The target was ribonuclease P protein subunit p14.

Target sequence: MEKIPVLPATYERVVYKNPSEHHYMKVRLEFQERGIGLNAAQFKQLLISALKDLFGEVGAALPLDILTYEEKTLLAILRICSSGLVKLWSSLTLLGSYQGKKCAFRVIQVSPFLLALSGNSRELVLD

Starting minibinder sequence: SRAAIAARLRRFVEEVERAIEENGGPSALPDAEQKFRRDDETRRPVSMELYDANGRLLASADFRAYYDDDQ

Folding the sequences together gives this model.
Amino acid sequence: MEKIPVLPATYERVVYKNPSEHHYMKVRLEFQERGIGLNAAQFKQLLISALKDLFGEVGAALPLDILTYEEKTLLAILRICSSGLVKLWSSLTLLGSYQGKKCAFRVIQVSPFLLALSGNSRELVLD
Amino acid sequence: SRAAIAARLRRFVEEVERAIEENGGPSALPDAEQKFRRDDETRRPVSMELYDANGRLLASADFRAYYDDDQ
């Protein structure tokens, strides 16, 4: 490993020894009707319900965190274990209603790197 | 129907998870807009495609067939 010449020659080529344990997903919940809002607890329950609806208790048990949530825009950054990423994505794709109101998730960005979601990678100067 | 879409999505997930395991590793950043198309007018999902870091297609699904049943 230490003899691999590509190992950290530049920051773009840093090789991770461990696979990412988490993926990060930026999403927005969009309702057909106006004036519908969810607080953070309701938003998380919606995500868990979507996972449960498609994958049962296995989906509902996946570690899922809401890192940020803005109630006015229904915009969130989620953290999910990497093995659950595709399950989460598929569950959000299937979701079409909340409490009888038609809605859909828009997945804006997916990344194994937190810095990509923050937009602050330029501030991280690796010496 | 919704049940048919759910079944297709479960198969899609199985295909992706198998492909990731067979390729031994970390997935590339999927391009969310290229992997998840919505109809511009109705906002309904049209297709889903997932690519690895090298741009190889890992799996895809097309949802257009169920619009006739659900709408």

All structures and binding effects described here came from computation, not measurement.

The first mutant combined P30A and R38E. Binder P30, in helix 2, had grazed target V110, while R38, in strand 1, had hydrogen-bonded to the backbone of target F105. With both edits, predicted binding came out weaker than for the starting design, which remained the current lead. The mutant could not be placed reliably on the target. Glutamate cannot donate arginine's hydrogen bond, a plausible cost, though this pair alone could not separate the edits.

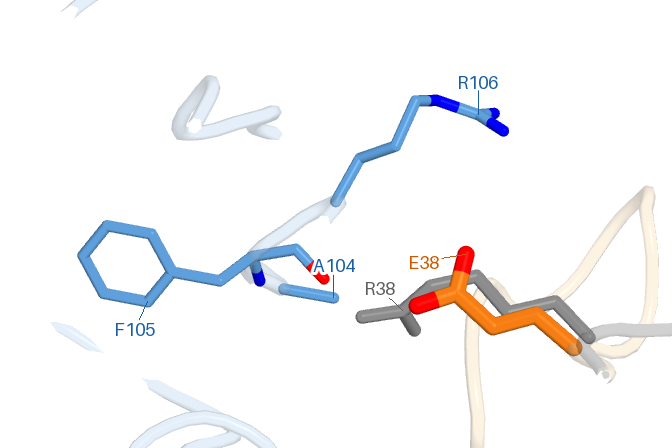
R38E laid onto the earlier pose, with the old side chain gray, the new one orange, and target A104, F105 and R106 blue. Each close-up shows one of several predicted models, with close polar atoms joined by dashes; the text follows the consensus of the predictions, so the two can differ.

Next came T42D and R43W, in the binder loop after strand 1. T42 had made no stable contact, and R43 had sat near the like charge of target R106. Relative to the current lead, predicted affinity was raised, and both edits were kept. W43 lay against target E30, F31, Q32, K102 and C103, while D42 only brushed K102. Binder R38 gained a salt bridge to target E30 but also came near R106. Trading charge repulsion for a broad aromatic contact probably helped, although neither edit was tested alone.

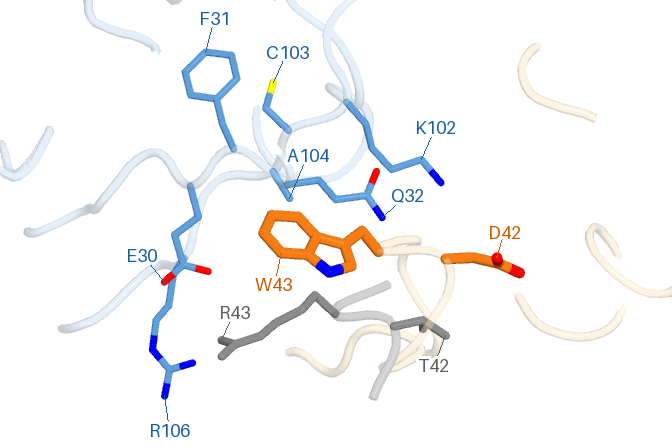
R43W and T42D with target E30, F31, Q32, K102, C103 and R106.

V13W changed a binder helix 1 residue that had nestled against target F55, V86 and K87. Binding dropped sharply, per the model, and the edit was set aside. No trustworthy pose emerged. The space between these helical target residues likely suited a compact valine and could not take an indole ring.

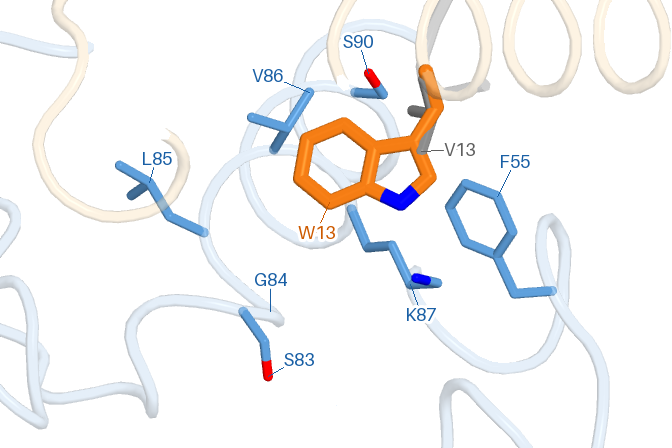
V13W laid onto the earlier pose, near target F55, V86, K87 and S90.

A6V and V16F were made together in binder helix 1, where A6 had touched target L94 and V16 had touched target V86. With the pair in place, predicted binding fell, and the current lead stood. V6 now met target L54, F16 stayed on V86, and binder I5 lost target L94. Added bulk may have disturbed the seating of the helix, through either edit or both.

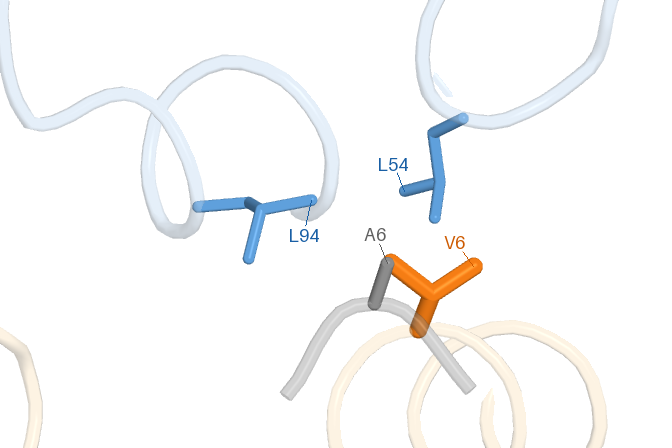
A6V with target L54 and L94.

F36T replaced a ring in binder strand 1 that had rested on target T93. With this edit, predicted binding came out far stronger, and the mutant became the current lead. T36 hydrogen-bonded to target W89. Binder R38 gave up its salt bridge to target E30 and gained a hydrogen bond to the backbone of T93, while the backbone of binder E41 bonded to target Q32. The smaller, polar side chain seemed to supply a partner for W89 and let the strand settle more favorably.

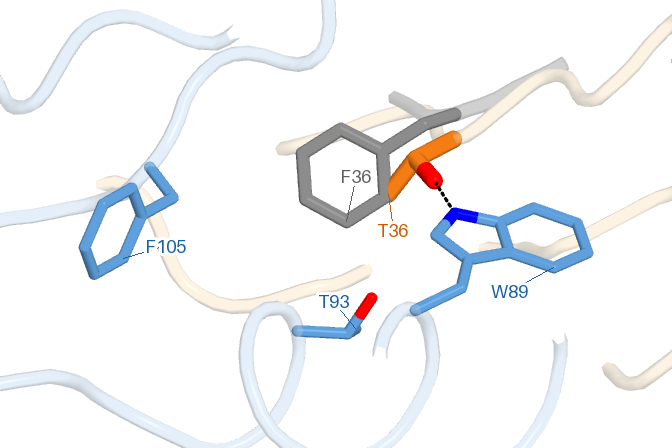
F36T with target W89, T93 and F105.

R38E was then made alone. Binder R38 had hydrogen-bonded to the target backbone at L92 and T93, touched A104 and lain near R106. Relative to the current lead, computed affinity was lowered, so arginine stayed. E38 held no lasting contact, the pose moved, and binder T36 lost its bond to target W89. Donating hydrogen bonds to backbone carbonyls apparently mattered more than relieving repulsion from target R106.

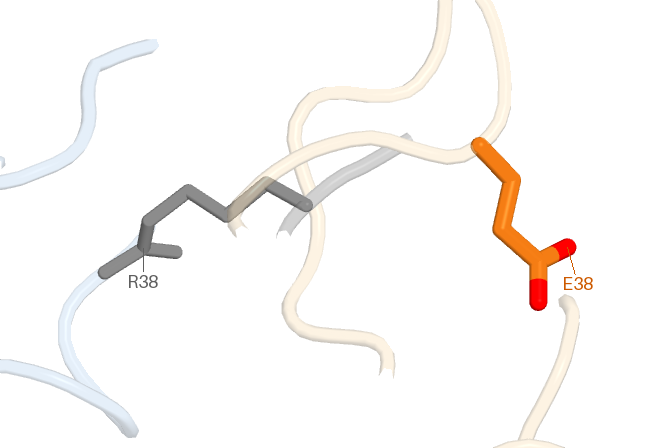
R38E, with the old binder laid onto the new pose and no target residue close enough to draw.

M48W altered binder strand 2, where methionine had lain against target W89 and T93. Binding dropped steeply, per the model, and the edit was discarded. W48 touched target S90 and T93 and hydrogen-bonded to T93, but the binder shifted. Its R2 lost the salt bridge to target D53, and both R2 and I5 left target L94. The rigid ring probably made its local contacts at the expense of helix 1.

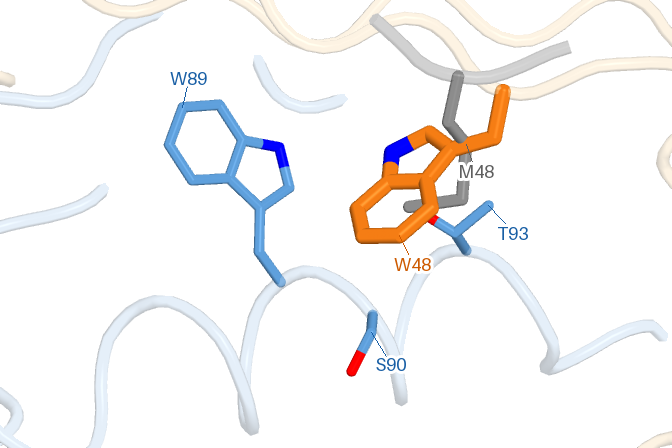
M48W with target W89, S90 and T93.

The next mutant paired L29V in binder helix 2 with P45L in the loop before strand 2. L29 had contacted target L85, and P45 had contacted target T93. With these edits in place, predicted binding fell far below that of the current lead, and neither was kept. In a shifted pose, V29 met target H23 and S82, L45 found no regular partner, and binder F12 lost target W89. Losing proline's rigidity may have loosened the loop, but the shorter side chain at 29 could also have contributed.

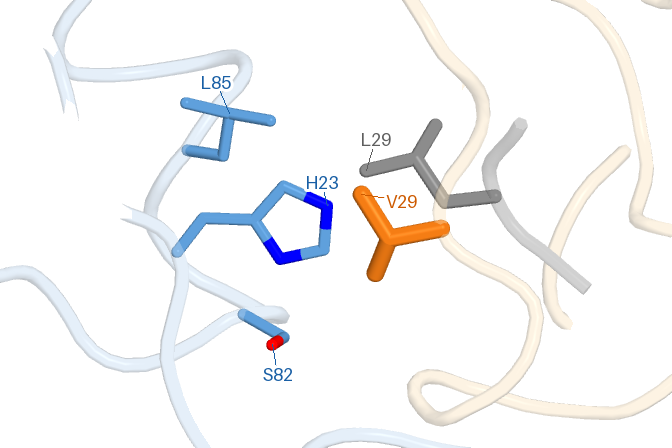
L29V with target H23, S82 and L85.

P30A was made by itself in binder helix 2, where proline now only skimmed target H23. With alanine, predicted binding came out stronger, and this mutant became the current lead. A30 made only faint contact with target H23 and P112, but the backbone of binder L29 gained a hydrogen bond to H23, and binder M48 reached target S90. The benefit was probably indirect, with removal of the proline ring letting the nearby backbone adjust. This also suggested that R38E had been the liability in the first mutant, though the background differed.

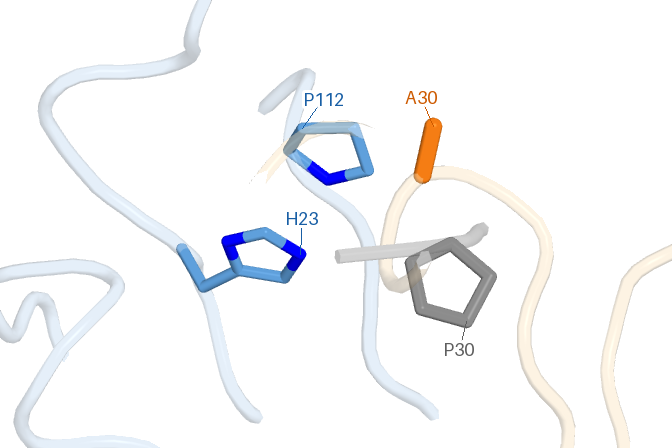
P30A with target H23 and P112.

R10K and K35G came together. Binder R10, in helix 1, had leaned on target L54 and hydrogen-bonded to its backbone; K35, in strand 1, had grazed target W89. Relative to the current lead, predicted affinity was greatly lowered, and the pair was dropped. K10 still touched L54 but lacked the hydrogen bond, G35 had no stable contact, and the pose moved. Lysine may have been a poor substitute for arginine's reach and geometry, and glycine may have slackened the strand.

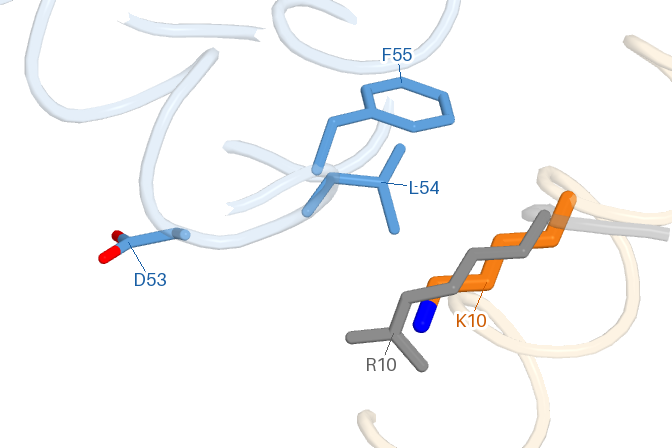
R10K with target D53, L54 and F55.

S27F changed a binder helix 2 serine that had no consistent contact with the target. Binding held about steady, per the model, and the current lead was retained. F27 rested on target P19, but this added contact apparently offered little net benefit.

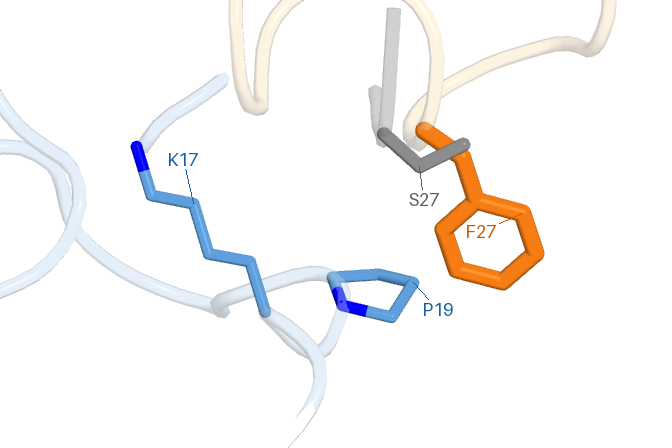
S27F with target K17 and P19.

R10M replaced the binder arginine that had touched target L54 and bonded to its backbone. With methionine in place, predicted binding fell a long way, and R10 was kept. M10 lay against target L54 and F55 without a hydrogen bond. Binder L9 lost target L54, and binder T36 lost its bond to target W89. As with lysine, nonpolar contact survived, suggesting that arginine's bond to the backbone was what helped hold the interface in register.

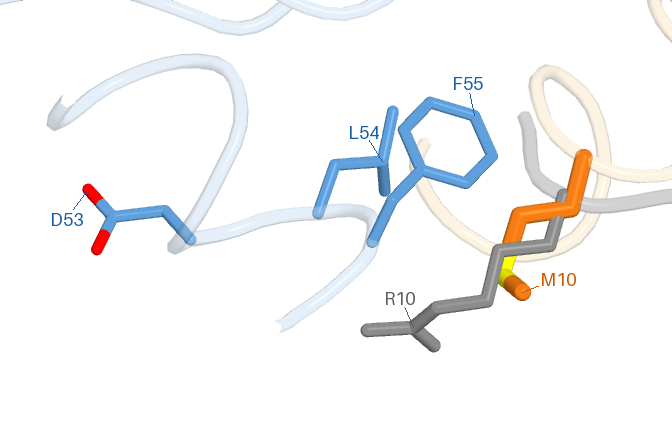
R10M with target D53, L54 and F55.

V16E put a charge into binder helix 1 where valine had met target V86. With this edit, modelled binding came out weaker than for the current lead, so valine stayed. E16 hardly reached V86, and although binder F12 picked up that contact, binder L29 lost its bond to target H23. A carboxylate, costly to strip of water, was likely a poor match for this nonpolar spot.

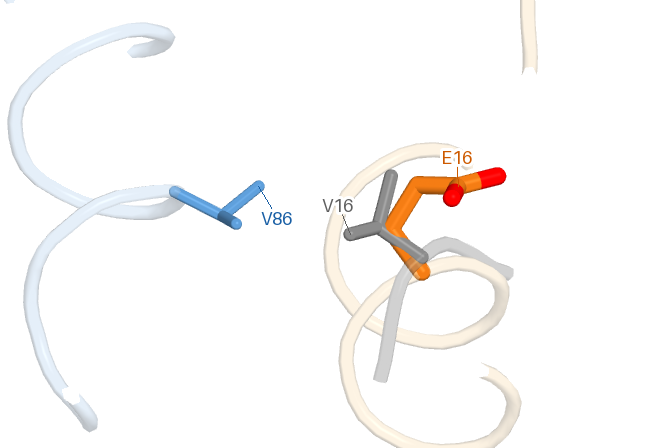
V16E with target V86.

F12A in binder helix 1 was combined with M48W in strand 2. F12 had touched target W89, and M48 had spanned target W89, S90 and T93. Relative to the current lead, computed affinity was much lowered, and neither edit was carried forward. A12 made no lasting contact, while W48 met target V86, W89 and S90 and hydrogen-bonded to T93. The pose shifted, and binder R2 again left target L94. This resembled M48W alone, so any separate cost of F12A remained unknown.

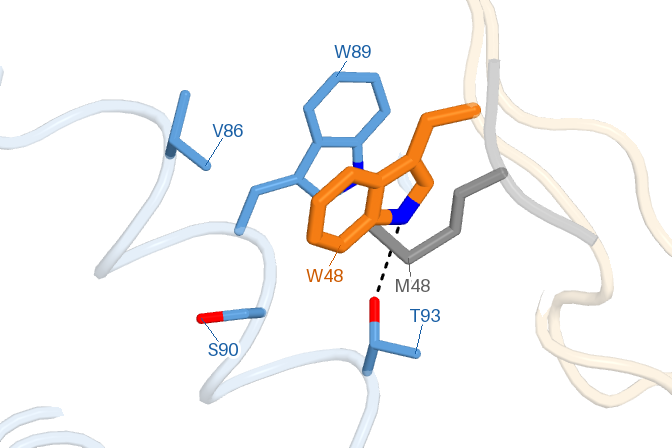
M48W with target V86, W89, S90 and T93, the old binder laid onto the new pose.

R44L changed a binder loop residue with no regular target partner. Binding dropped heavily, per the model, and the current lead stood. L44 just brushed target L94, while binder F12, V13 and Q34 lost their respective contacts with target W89, K87 and V110. The contacts at position 44 did not explain so large an effect.

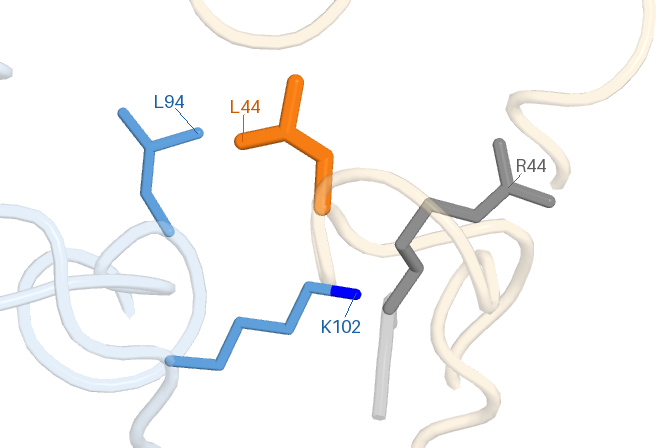
R44L with target L94 and K102.

E17D shortened a binder helix 1 side chain that had formed a salt bridge with target K87. With aspartate in place, predicted binding stayed roughly level, and the edit was not adopted. D17 had no stable contact, and binder F12 gained target V86. The salt bridge seemed to contribute little, as is common where water competes for the charges.

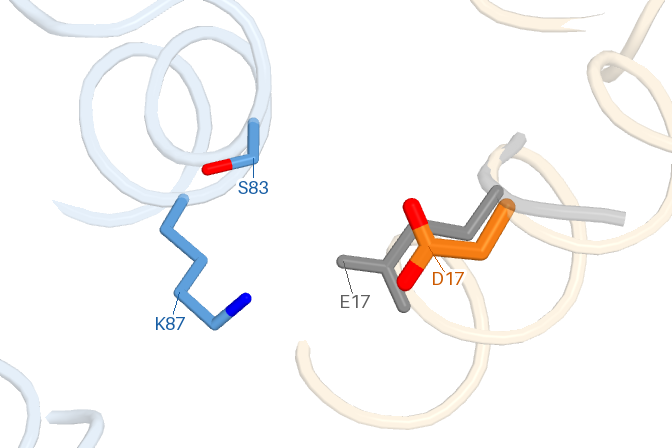
E17D with target S83 and K87.

E17M put an uncharged residue in place of the same binder glutamate, the partner of target K87. With methionine, predicted binding came out about equal to that of the current lead, which was retained. M17 only skimmed target S83, supporting the inference that the salt bridge was dispensable.

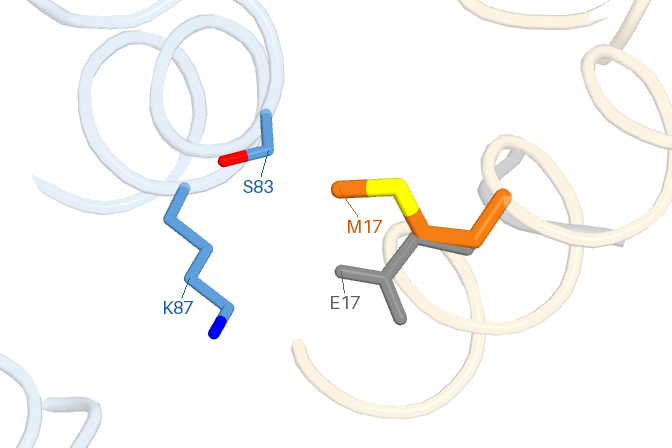
E17M with target S83 and K87.

R38E was also made in the background containing A30. Here binder R38 had hydrogen-bonded to the target backbone at L92 and T93 and rested on T93 and A104. Relative to the current lead, predicted affinity was sharply lowered, and the edit was rejected. E38 had no steady partner, the pose moved, and binder Q34 and T36 both lost target W89. Every mutant carrying R38E had fared worse, consistent with arginine anchoring strand 1 to the target backbone.

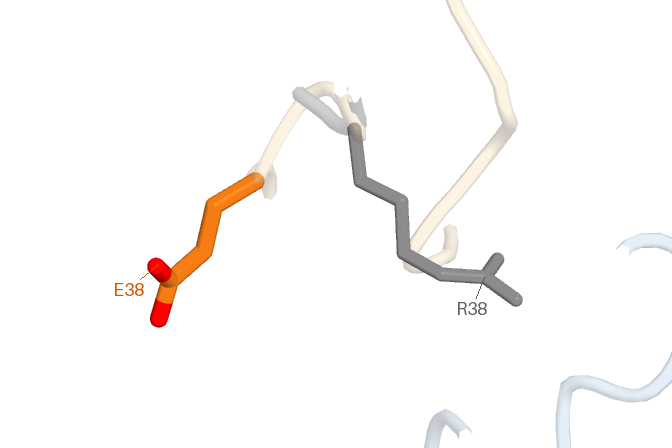
R38E, with the old binder overlaid on the new pose and no target residue within drawing distance.

The best design overall carried P30A, F36T, T42D and R43W. It was predicted to bind far better than the start, with a confidently modelled interface.

Final sequence: SRAAIAARLRRFVEEVERAIEENGGPSALADAEQKTRRDDEDWRPVSMELYDANGRLLASADFRAYYDDDQ

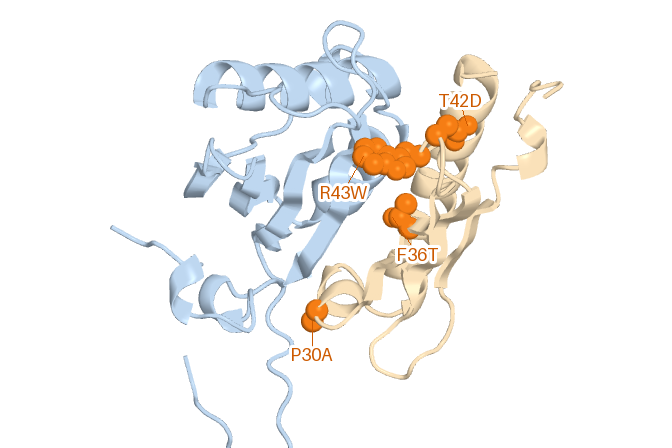
The whole final complex, with the target pale blue, the binder pale orange and the side chains that differ from the start as orange spheres.

The predictions favored a binder whose helix 1 laid a nonpolar face (I5, A6, L9, F12, V13 and V16) across target L54, F55, V86, W89 and L94. Compact side chains suited binder positions 13 and 16, and flexible methionine suited position 48, over target W89, S90 and T93. They also favored well-placed hydrogen bonds: arginine at binder 10 for the backbone of target L54, arginine at 38 for the backbone of target L92 and T93, and a small polar threonine at 36 for target W89. Alanine was preferred to proline at binder 30. The binder's D42 and W43 were favored as a pair, with the aromatic ring spread over target E30, F31, Q32, C103 and A104.

The predictions argued against tryptophan at binder 13 or 48, glutamate at 16 or 38, methionine at 10 and leucine at 44. The pairs A6V with V16F, L29V with P45L, and R10K with K35G were also disfavored, whereas positions 17 and 27 tolerated the edits tried. A new local contact generally did not improve predicted binding when it came at the cost of the fit across the rest of the interface.